Substitutions in an antibody Fv modelled against a Rhodococcus STAS domain

An aspartate on a helix, directly beside an arginine, marked the site examined on the target, a STAS domain-containing protein from an unclassified Rhodococcus. All structures and binding outcomes were computed, and none was measured in the laboratory.

Target sequence: MTSHTPSTDQLPISFTIDAPVTGSPTLTVHGDVDLVTAFEFETALRHRLAVSALVLDLGGVEFFSSAGVTAIENALAESPHAIDSVIAPSMRVRRTLGVLELDRLVPITVGE

Starting Fv: VH: EVQLVESGGGLVQPGGSLRLSCAASGFDLDDYSVHWVRQAPGKGLEWVASINPFLGRTSYADSVKGRFTISADTSKNTAYLQMNSLRAEDTAVYYCARQELLYLDYWGQGTLVTVSS VL: DIQMTQSPSSLSASVGDRVTITCRASQSIIKVVAWYQQKPGKAPKLLIYSTSTLQSGVPSRFSGSRSGTDFTLTISSLQPEDFATYYCQQRDGYLFTFGQGTKVEIK

Structure prediction before any mutation:
């Protein structure tokens, strides 16, 4: 075993943050958002939204359930900041997010 | 340059119908929600309706639900507002506007609708 | 439903005055507002988005801020071209809501 093995190999979800000089940081989600991962997803959102607004990047997410929408709603309700946009380049994911009415809470974009 | 040009306004009797057009240029209508916002003479801004053409999502103010229908023809880069069962209180300048994030960043110049017997 | 209460409904001020316009939103998941300027006979123009960010080309004398559910537009030194009506706007779900407007008159 090497010291560089990512600890997230055992976790179904992980996050990275890119904080530009100007504008809102981007929180990138790695893994799927479902009932198993929703608590950790909500916790990450609450932590970041306590500090600043953010862009949520779902470009690498293949599955996003209603538990994810609930997590976003809960985090926004208790936080002083908003999510500026959700990046969802996949048409399949965008269609699913539309059915789940995520666009009620945040704008959804393809990115770029 | 981003532009929105409204047309189709005019004088109509109560109970009548009118269709407004919002021709967009400088951006693809597929990529943005478009809104209709109206302003009665001497009054403030009142949001009327929105469409997200990609998701097919439409939303309406309570004051127009069941009477107005927003639509888009993305092949013509044009949004529409079909107004039926018009009432005197629908008299206003009707603006179309593009949504960027949570805000309306570009507005047309408006088209006047007068509902009068 | 979300309500935006904007105050004052009108004001008169002298060139150079500091002007403050307040918009109170009901509690919402979406905690940002936009401010629009409308001059007579013209379409509204976006001034400030995301509560405090100036739109391109907007003079730096304009600023926006938030304290709780109160949102404030400030003009630090009023100029003659600032005669206009100002509107705040918030989103709740799919609905957009505008404040009633504040007419700024210059003496």
């Amino acid at each position: 075993m090497t010291s560089h093995t990512p600890s997230t190999d055992q976790l179904p979800i992980s996050f990275t943050i890119d904080a530009p000089v100007t504008g809102s940081p981007t929180l990138t989600v790695h893994g799927d958002v479902d009932l198993v991962t929703a608590f950790e997803f909500e916790t990450a959102l609450r932590h970041r939204l306590a500090v600043s607004a953010l862009v949520l990047d779902l470009g690498g997410v293949e599955f996003f359930s209603s538990a994810g929408v609930t997590a976003i709603e809960n985090a926004l309700a208790e936080s002083p900041h908003a999510i500026d946009s959700v990046i969802a380049p996949s048409m399949r994911v965008r269609r699913t997010l539309g059915v789940l009415e995520l666009d009620r809470l945040v704008p959804i974009t393809v990115g770029e | 340059e981003v532009q929105l040009v409204e047309s189709g306004g005019g004088l109509v009797q109560p109970g009548g119908s009118l269709r407004l057009s919002c021709a967009a240029s400088g951006f693809d209508l597929d990529d943005y929600s478009v809104h209709w916002v109206r302003q009665a003479p001497g009054k403030g801004l009142e949001w009327v309706a929105s469409i997200n053409p990609f998701l097919g999502r439409t939303s309406y103010a309570d004051s127009v639900k069941g009477r107005f229908t927003i639509s888009a023809d993305t092949s013509k880069n044009t949004a529409y507002l079909q107004m039926n069962s018009l009432r005197a209180e629908d008299t206003a300048v009707y603006y179309c506007a593009r949504q960027e994030l949570l805000y309306l960043d570009y507005w047309g110049q408006g088209t006047l609708v007068t509902v009068s017997s | 439903d979300i309500q935006m209460t904007q105050s004052p409904s009108s004001l008169s001020a002298s060139v150079g005055d500091r002007v403050t316009i307040t918009c109170r939103a009901s509690q919402s998941i979406i905690k940002v507002v936009a401010w629009y300027q409308q001059k007579p006979g013209k379409a509204p123009k976006l001034l400030i988005y995301s509560t405090s960010t100036l739109q391109s080309g907007v003079p730096s004398r304009f600023s926006g801020s938030r304290s709780g559910t109160d949102f404030t537009l400030t003009i630090s030194s009023l100029q003659p071209e600032d005669f206009a009506t100002y509107y705040c706007q918030q989103r709740d779900g799919y609905l957009f809501t505008f404040g009633q407007g504040t007419k700024v008159e210059i003496k």

Binder residues are labelled HC (heavy chain) or LC (light chain) and numbered sequentially along each chain; unlabelled residues belong to the target. In the starting model that aspartate, D103, met HC L55, HC R57, LC R91 and LC Y94. Each trial was compared with the parent sequence, the best design up to that point.

Trial 1. LC I30R/Y94N seemed to hurt predicted binding severely. In the parent sequence, LC I30 in CDR-L1 grazed R104 and L105, while LC Y94 in CDR-L3 hydrogen-bonded to D103 and lay against D103 and R104. The variant could not be placed reliably, so its contacts were unknown.

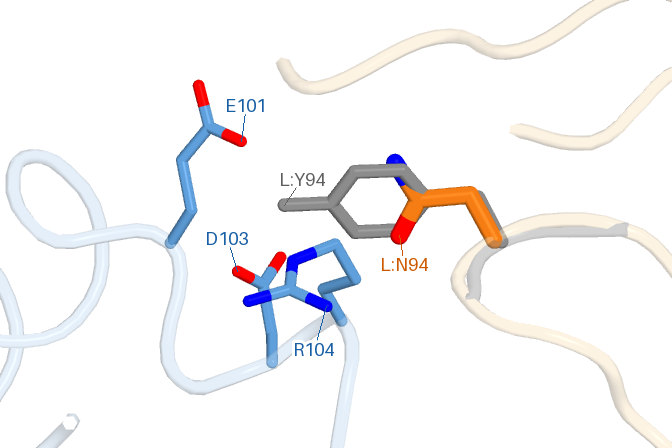
LC Y94N overlaid on the parent pose near target E101, D103 and R104, with the old side chain gray, the new one orange and target residues blue. Dashes in these pictures mark polar contacts in a single prediction; the text counts only contacts that most of the models share.

Trial 2. For the LC G93D/L95P variant, the interface was predicted to be weaker. Within CDR-L3, LC G93 had only brushed R104, and LC L95 had no consistent target contact. No dependable pose emerged. Replacing glycine and introducing proline both restrict a backbone, which may have distorted the loop.

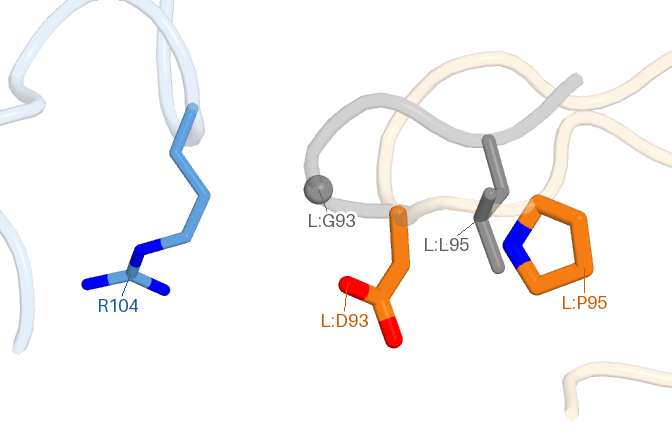
LC G93D/L95P overlaid on the parent pose beside target R104.

Trial 3. LC I30R alone, placed in the parent sequence, appeared unfavorable to predicted binding. The pose was again uncertain, but a positive charge replacing isoleucine near R104 could have been repelled. The loss was smaller than in trial 1, suggesting that LC Y94N had added its own cost.

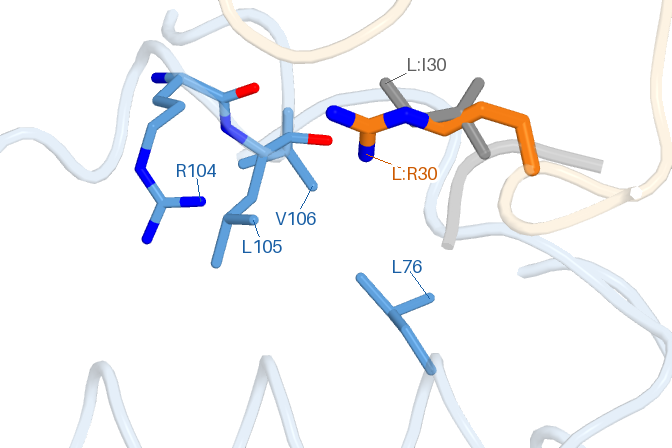
LC I30R overlaid on the parent pose near target L76, R104, L105 and V106.

Trial 4. The HC L102N variant, modelled with the target, was seemingly a much stronger binder and became the parent sequence. Both leucine and asparagine at this CDR-H3 position rested on P107. Elsewhere, HC F54 gained packing and a backbone hydrogen bond with R95, and HC L101 reached P107, while HC L55 left D103 and LC K31 left P80. The local contact did not explain the gain; the smaller, polar residue may have let the binder settle differently.

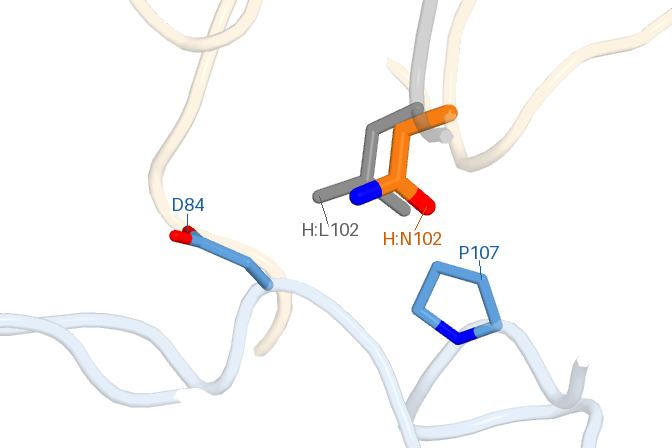
HC L102N with target D84 and P107.

Trial 5. The complex bearing HC G56D/L101W was predicted to be far looser. Neither residue at HC 56, in CDR-H2, made a stable contact. The pose changed, and HC W101 lay against R94, D103 and I108 instead of P107. The bulky indole may not have fitted the original location, although it was not tested alone.

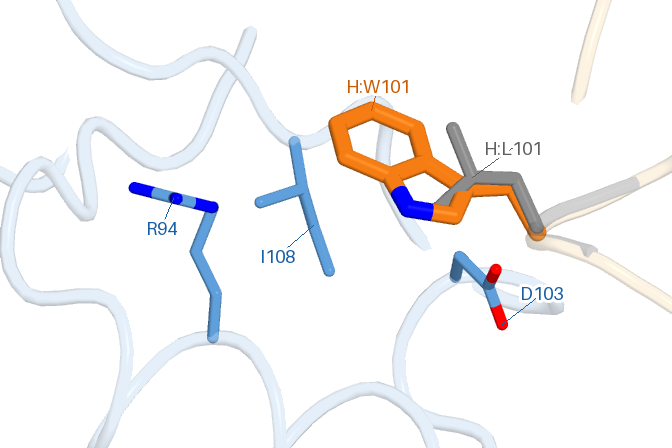
HC L101W with target R94, D103 and I108, with the parent binder overlaid on the new pose.

Trial 6. With LC Y94L, the Fv was predicted to bind much more loosely. Leucine still touched R104 but lost both the packing and the hydrogen bond with D103. HC R57 came close to the like-charged R104 and LC I29 left L76, although HC L55 regained D103. This position probably needed a side chain able to reach the aspartate and donate a hydrogen bond.

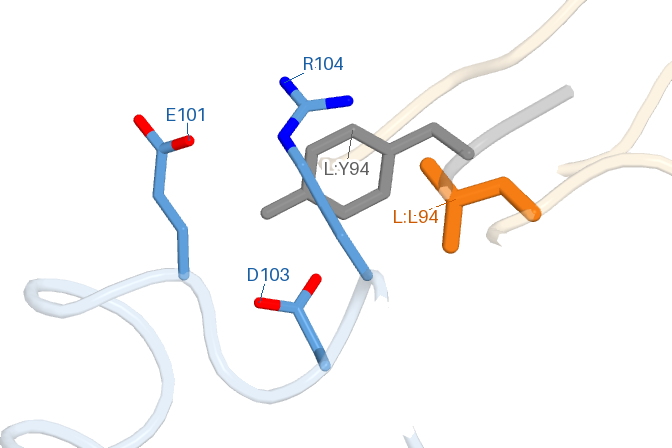
LC Y94L with target E101, D103 and R104.

Trial 7. HC R57K/L101F seemed to reduce predicted binding sharply, and its pose was unreliable. HC R57 in CDR-H2 had formed a salt bridge with D103 and a hydrogen bond to the G98 backbone, a double role that the shorter lysine might not fill. Phenylalanine also added bulk where HC L101 had met P107, so either substitution could have been responsible.

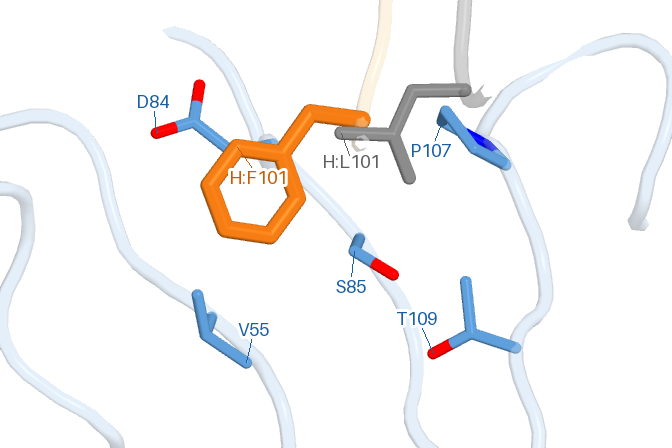
HC L101F with target V55, D84, S85, P107 and T109.

Trial 8. For HC L101R/N102K, the modelled interface bound better, and both substitutions were carried forward. Both positions had rested on P107. HC R101 now lay against D84 and S85 and formed a salt bridge with D84, while HC K102 touched D84 and P107 and hydrogen-bonded to the I83 backbone. New contacts included HC D31 with V110, although HC F54 lost its hydrogen bond to R95. Positive charge plausibly suited the area around D84.

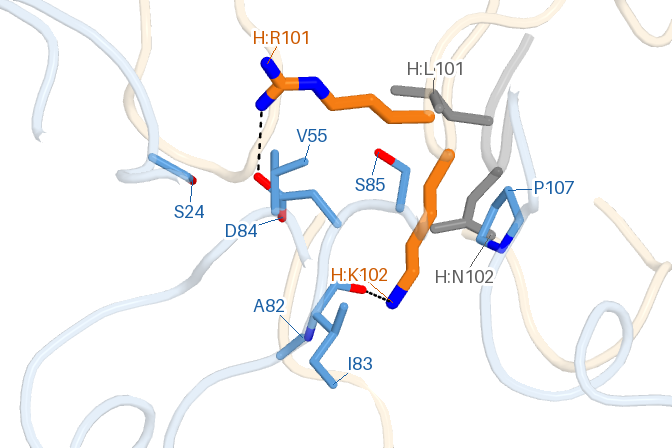
HC L101R/N102K with target S24, V55, A82, I83, D84, S85 and P107.

Trial 9. Together, HC R101L and LC G93Q appeared strongly unfavorable to predicted binding. Leucine gave up the D84 salt bridge and only skimmed D84, S85 and P107. LC Q93 lost the glycine's marginal contact with R104, LC Y94 lost its hydrogen bond to D103, and HC R57 approached R104. Interactions with both aspartates thus suffered, and neither substitution could be singled out.

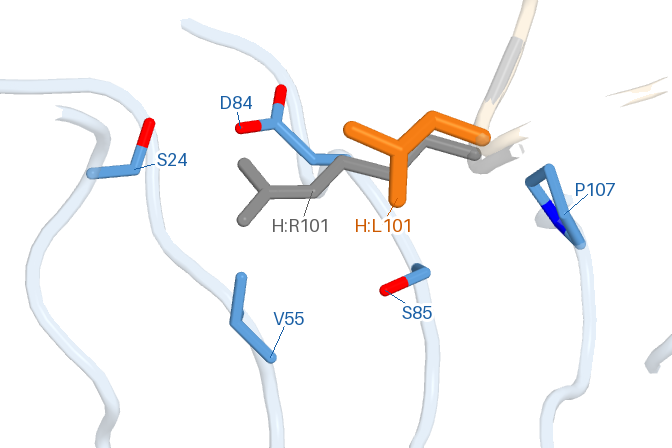
HC R101L with target S24, V55, D84, S85 and P107.

Trial 10. The variant with HC F54L and LC K31I was modelled as a much weaker binder. In CDR-H2, leucine kept the phenylalanine's contacts with M91 and R94 but not R95. LC K31 in CDR-L1 had hydrogen-bonded to the L76 and S79 backbones and touched P80 and H81; isoleucine, lacking a side-chain donor, kept none of these contacts. HC K102 also lost I83 and D84. A new salt bridge from HC D31 to R94 apparently did not compensate.

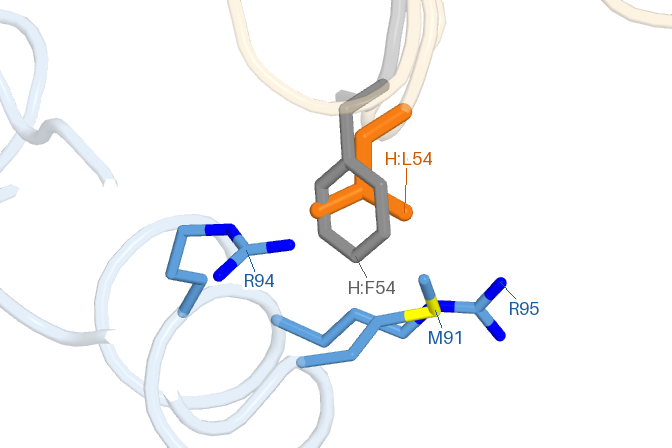
HC F54L with target M91, R94 and R95.

Trial 11. The complex bearing HC N52R and LC T53K was expected to be far looser. HC N52 in CDR-H2 had made slight contact with I108, and LC T53 in CDR-L2 had rested on G23. Long, charged replacements may have crowded these uncharged spots, but no trustworthy pose was available to show it.

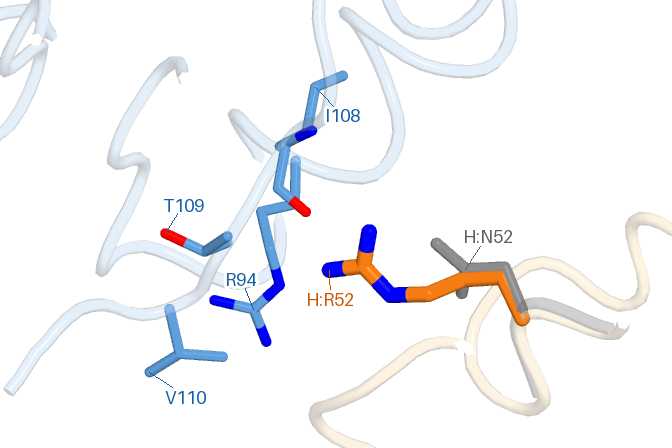
HC N52R overlaid on the parent pose near target R94, I108, T109 and V110.

Trial 12. With HC D31N and LC Y94W, the Fv was predicted to bind about as well as the parent sequence, which was retained. HC N31 in CDR-H1 touched V110 as aspartate had. LC W94 preserved the tyrosine's packing on D103 and R104 and the hydrogen bond to D103, adding contact with E101 and a bond to the D103 backbone. Another aromatic donor therefore seemed acceptable.

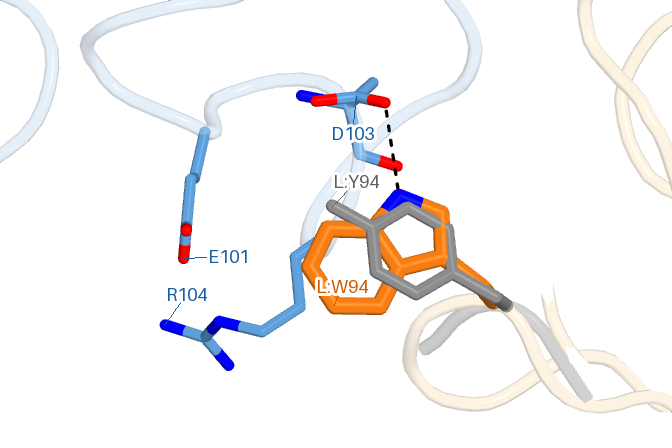
LC Y94W with target E101, D103 and R104.

Trial 13. LC S50R seemed to hurt predicted binding severely. The CDR-L2 serine had hydrogen-bonded to D84; arginine packed against D84, formed a salt bridge with it and hydrogen-bonded to S24. These contacts did not explain the loss. With HC R101 and HC K102 already nearby, a third large cation may have been excessive.

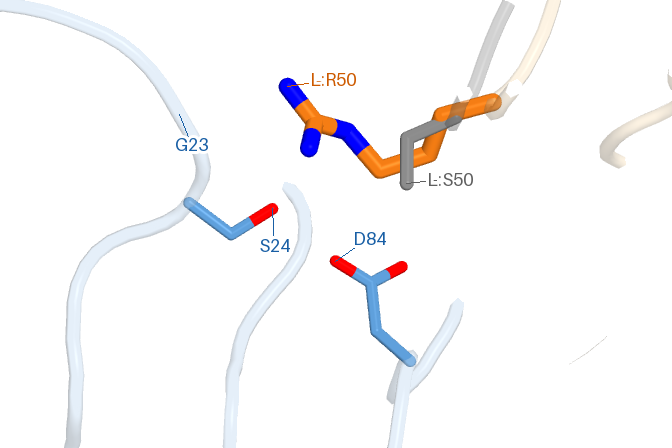
LC S50R with target G23, S24 and D84.

Trial 14. For HC L55F with LC Y94I, the computed interface was weaker. In CDR-H2, phenylalanine added R94 and I108 to the leucine's contacts with G98 and D103. LC I94 touched only R104, HC R57 moved against R104, and HC K102 left D84. The resemblance to trial 6 suggested that losing the tyrosine was the main cost.

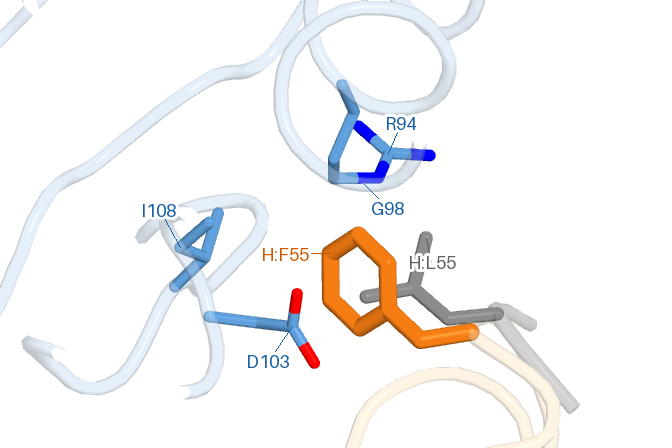
HC L55F with target R94, G98, D103 and I108.

Trial 15. HC L55Y with LC V32Q appeared favorable to predicted binding, and both were carried forward. HC Y55 extended the leucine's contacts to R94 and I108 and hydrogen-bonded to the R94 backbone. In CDR-L1, where valine had grazed A82, LC Q32 packed against it and hydrogen-bonded to D84. R94 also gained a backbone hydrogen bond with HC D30 and a salt bridge with HC D31. Either substitution could have supplied the gain.

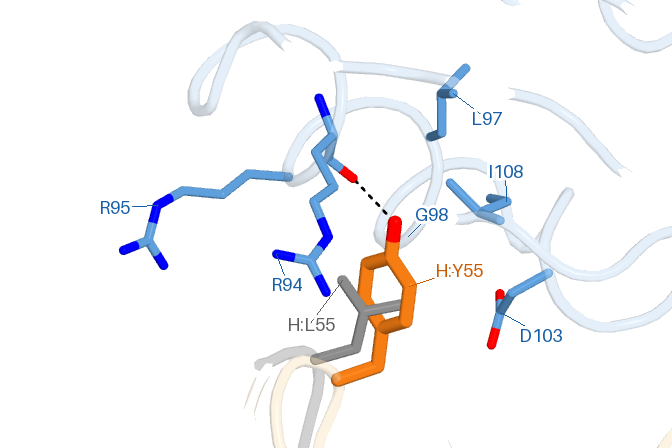
HC L55Y with target R94, R95, L97, G98, D103 and I108.

Trial 16. The HC Y55F variant was modelled as about equal in binding, and the parent sequence was retained. The ring kept all four packing partners, while the bonds to R94 from HC Y55, HC D30 and HC D31 disappeared. The hydroxyl and those bonds therefore seemed dispensable.

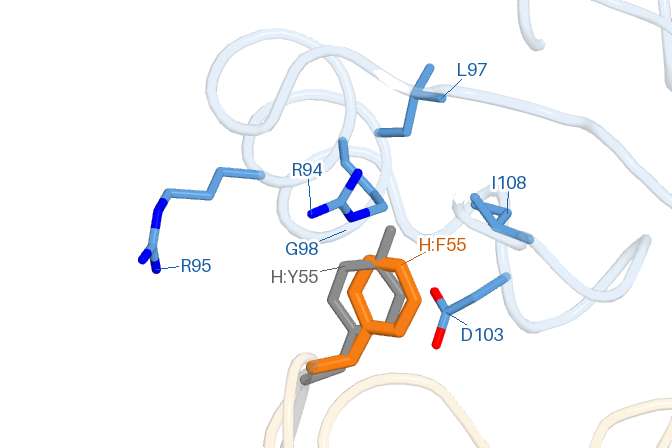
HC Y55F with target R94, R95, L97, G98, D103 and I108.

The best design came from trial 15 and differed from the start by HC L55Y/L101R/L102K and LC V32Q. Its interface was modelled with confidence, and it was predicted to bind far better than the starting Fv.

Final Fv: VH: EVQLVESGGGLVQPGGSLRLSCAASGFDLDDYSVHWVRQAPGKGLEWVASINPFYGRTSYADSVKGRFTISADTSKNTAYLQMNSLRAEDTAVYYCARQERKYLDYWGQGTLVTVSS VL: DIQMTQSPSSLSASVGDRVTITCRASQSIIKQVAWYQQKPGKAPKLLIYSTSTLQSGVPSRFSGSRSGTDFTLTISSLQPEDFATYYCQQRDGYLFTFGQGTKVEIK

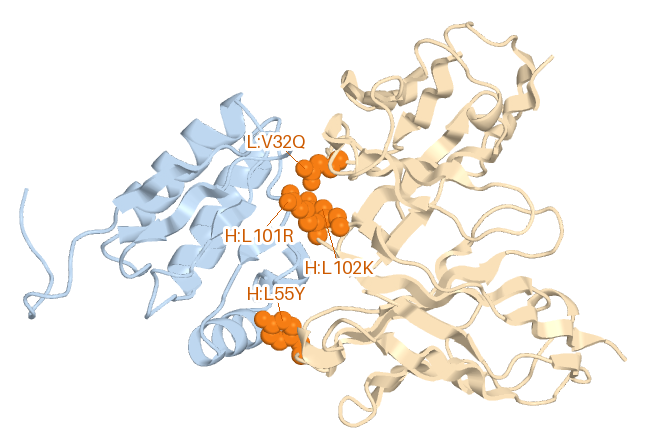
The whole final complex, with the target pale blue, the binder pale orange and side chains differing from the start as orange spheres.

Overall, the predictions favored a binder that engaged two target aspartates. At D103, they favored an aromatic hydrogen-bond donor at LC 94, tyrosine or probably tryptophan, alongside HC R57 and LC R91. At D84, they favored the basic pair HC R101 and HC K102 with neutral donors at LC 32 and LC 50. Aromatic rings at HC 54 and HC 55 covered the helix bearing M91, R94 and G98, and LC K31 bonded to the backbone at L76 and S79, although these preferences rested mainly on paired substitutions.

The predictions disfavored aliphatic residues at LC 94 and arginine at LC 30 or LC 50. Less certainly, they argued against aromatic bulk at HC 101, replacing LC G93, and long cations at HC 52 or LC 53. Extra contacts alone did not ensure better predicted binding.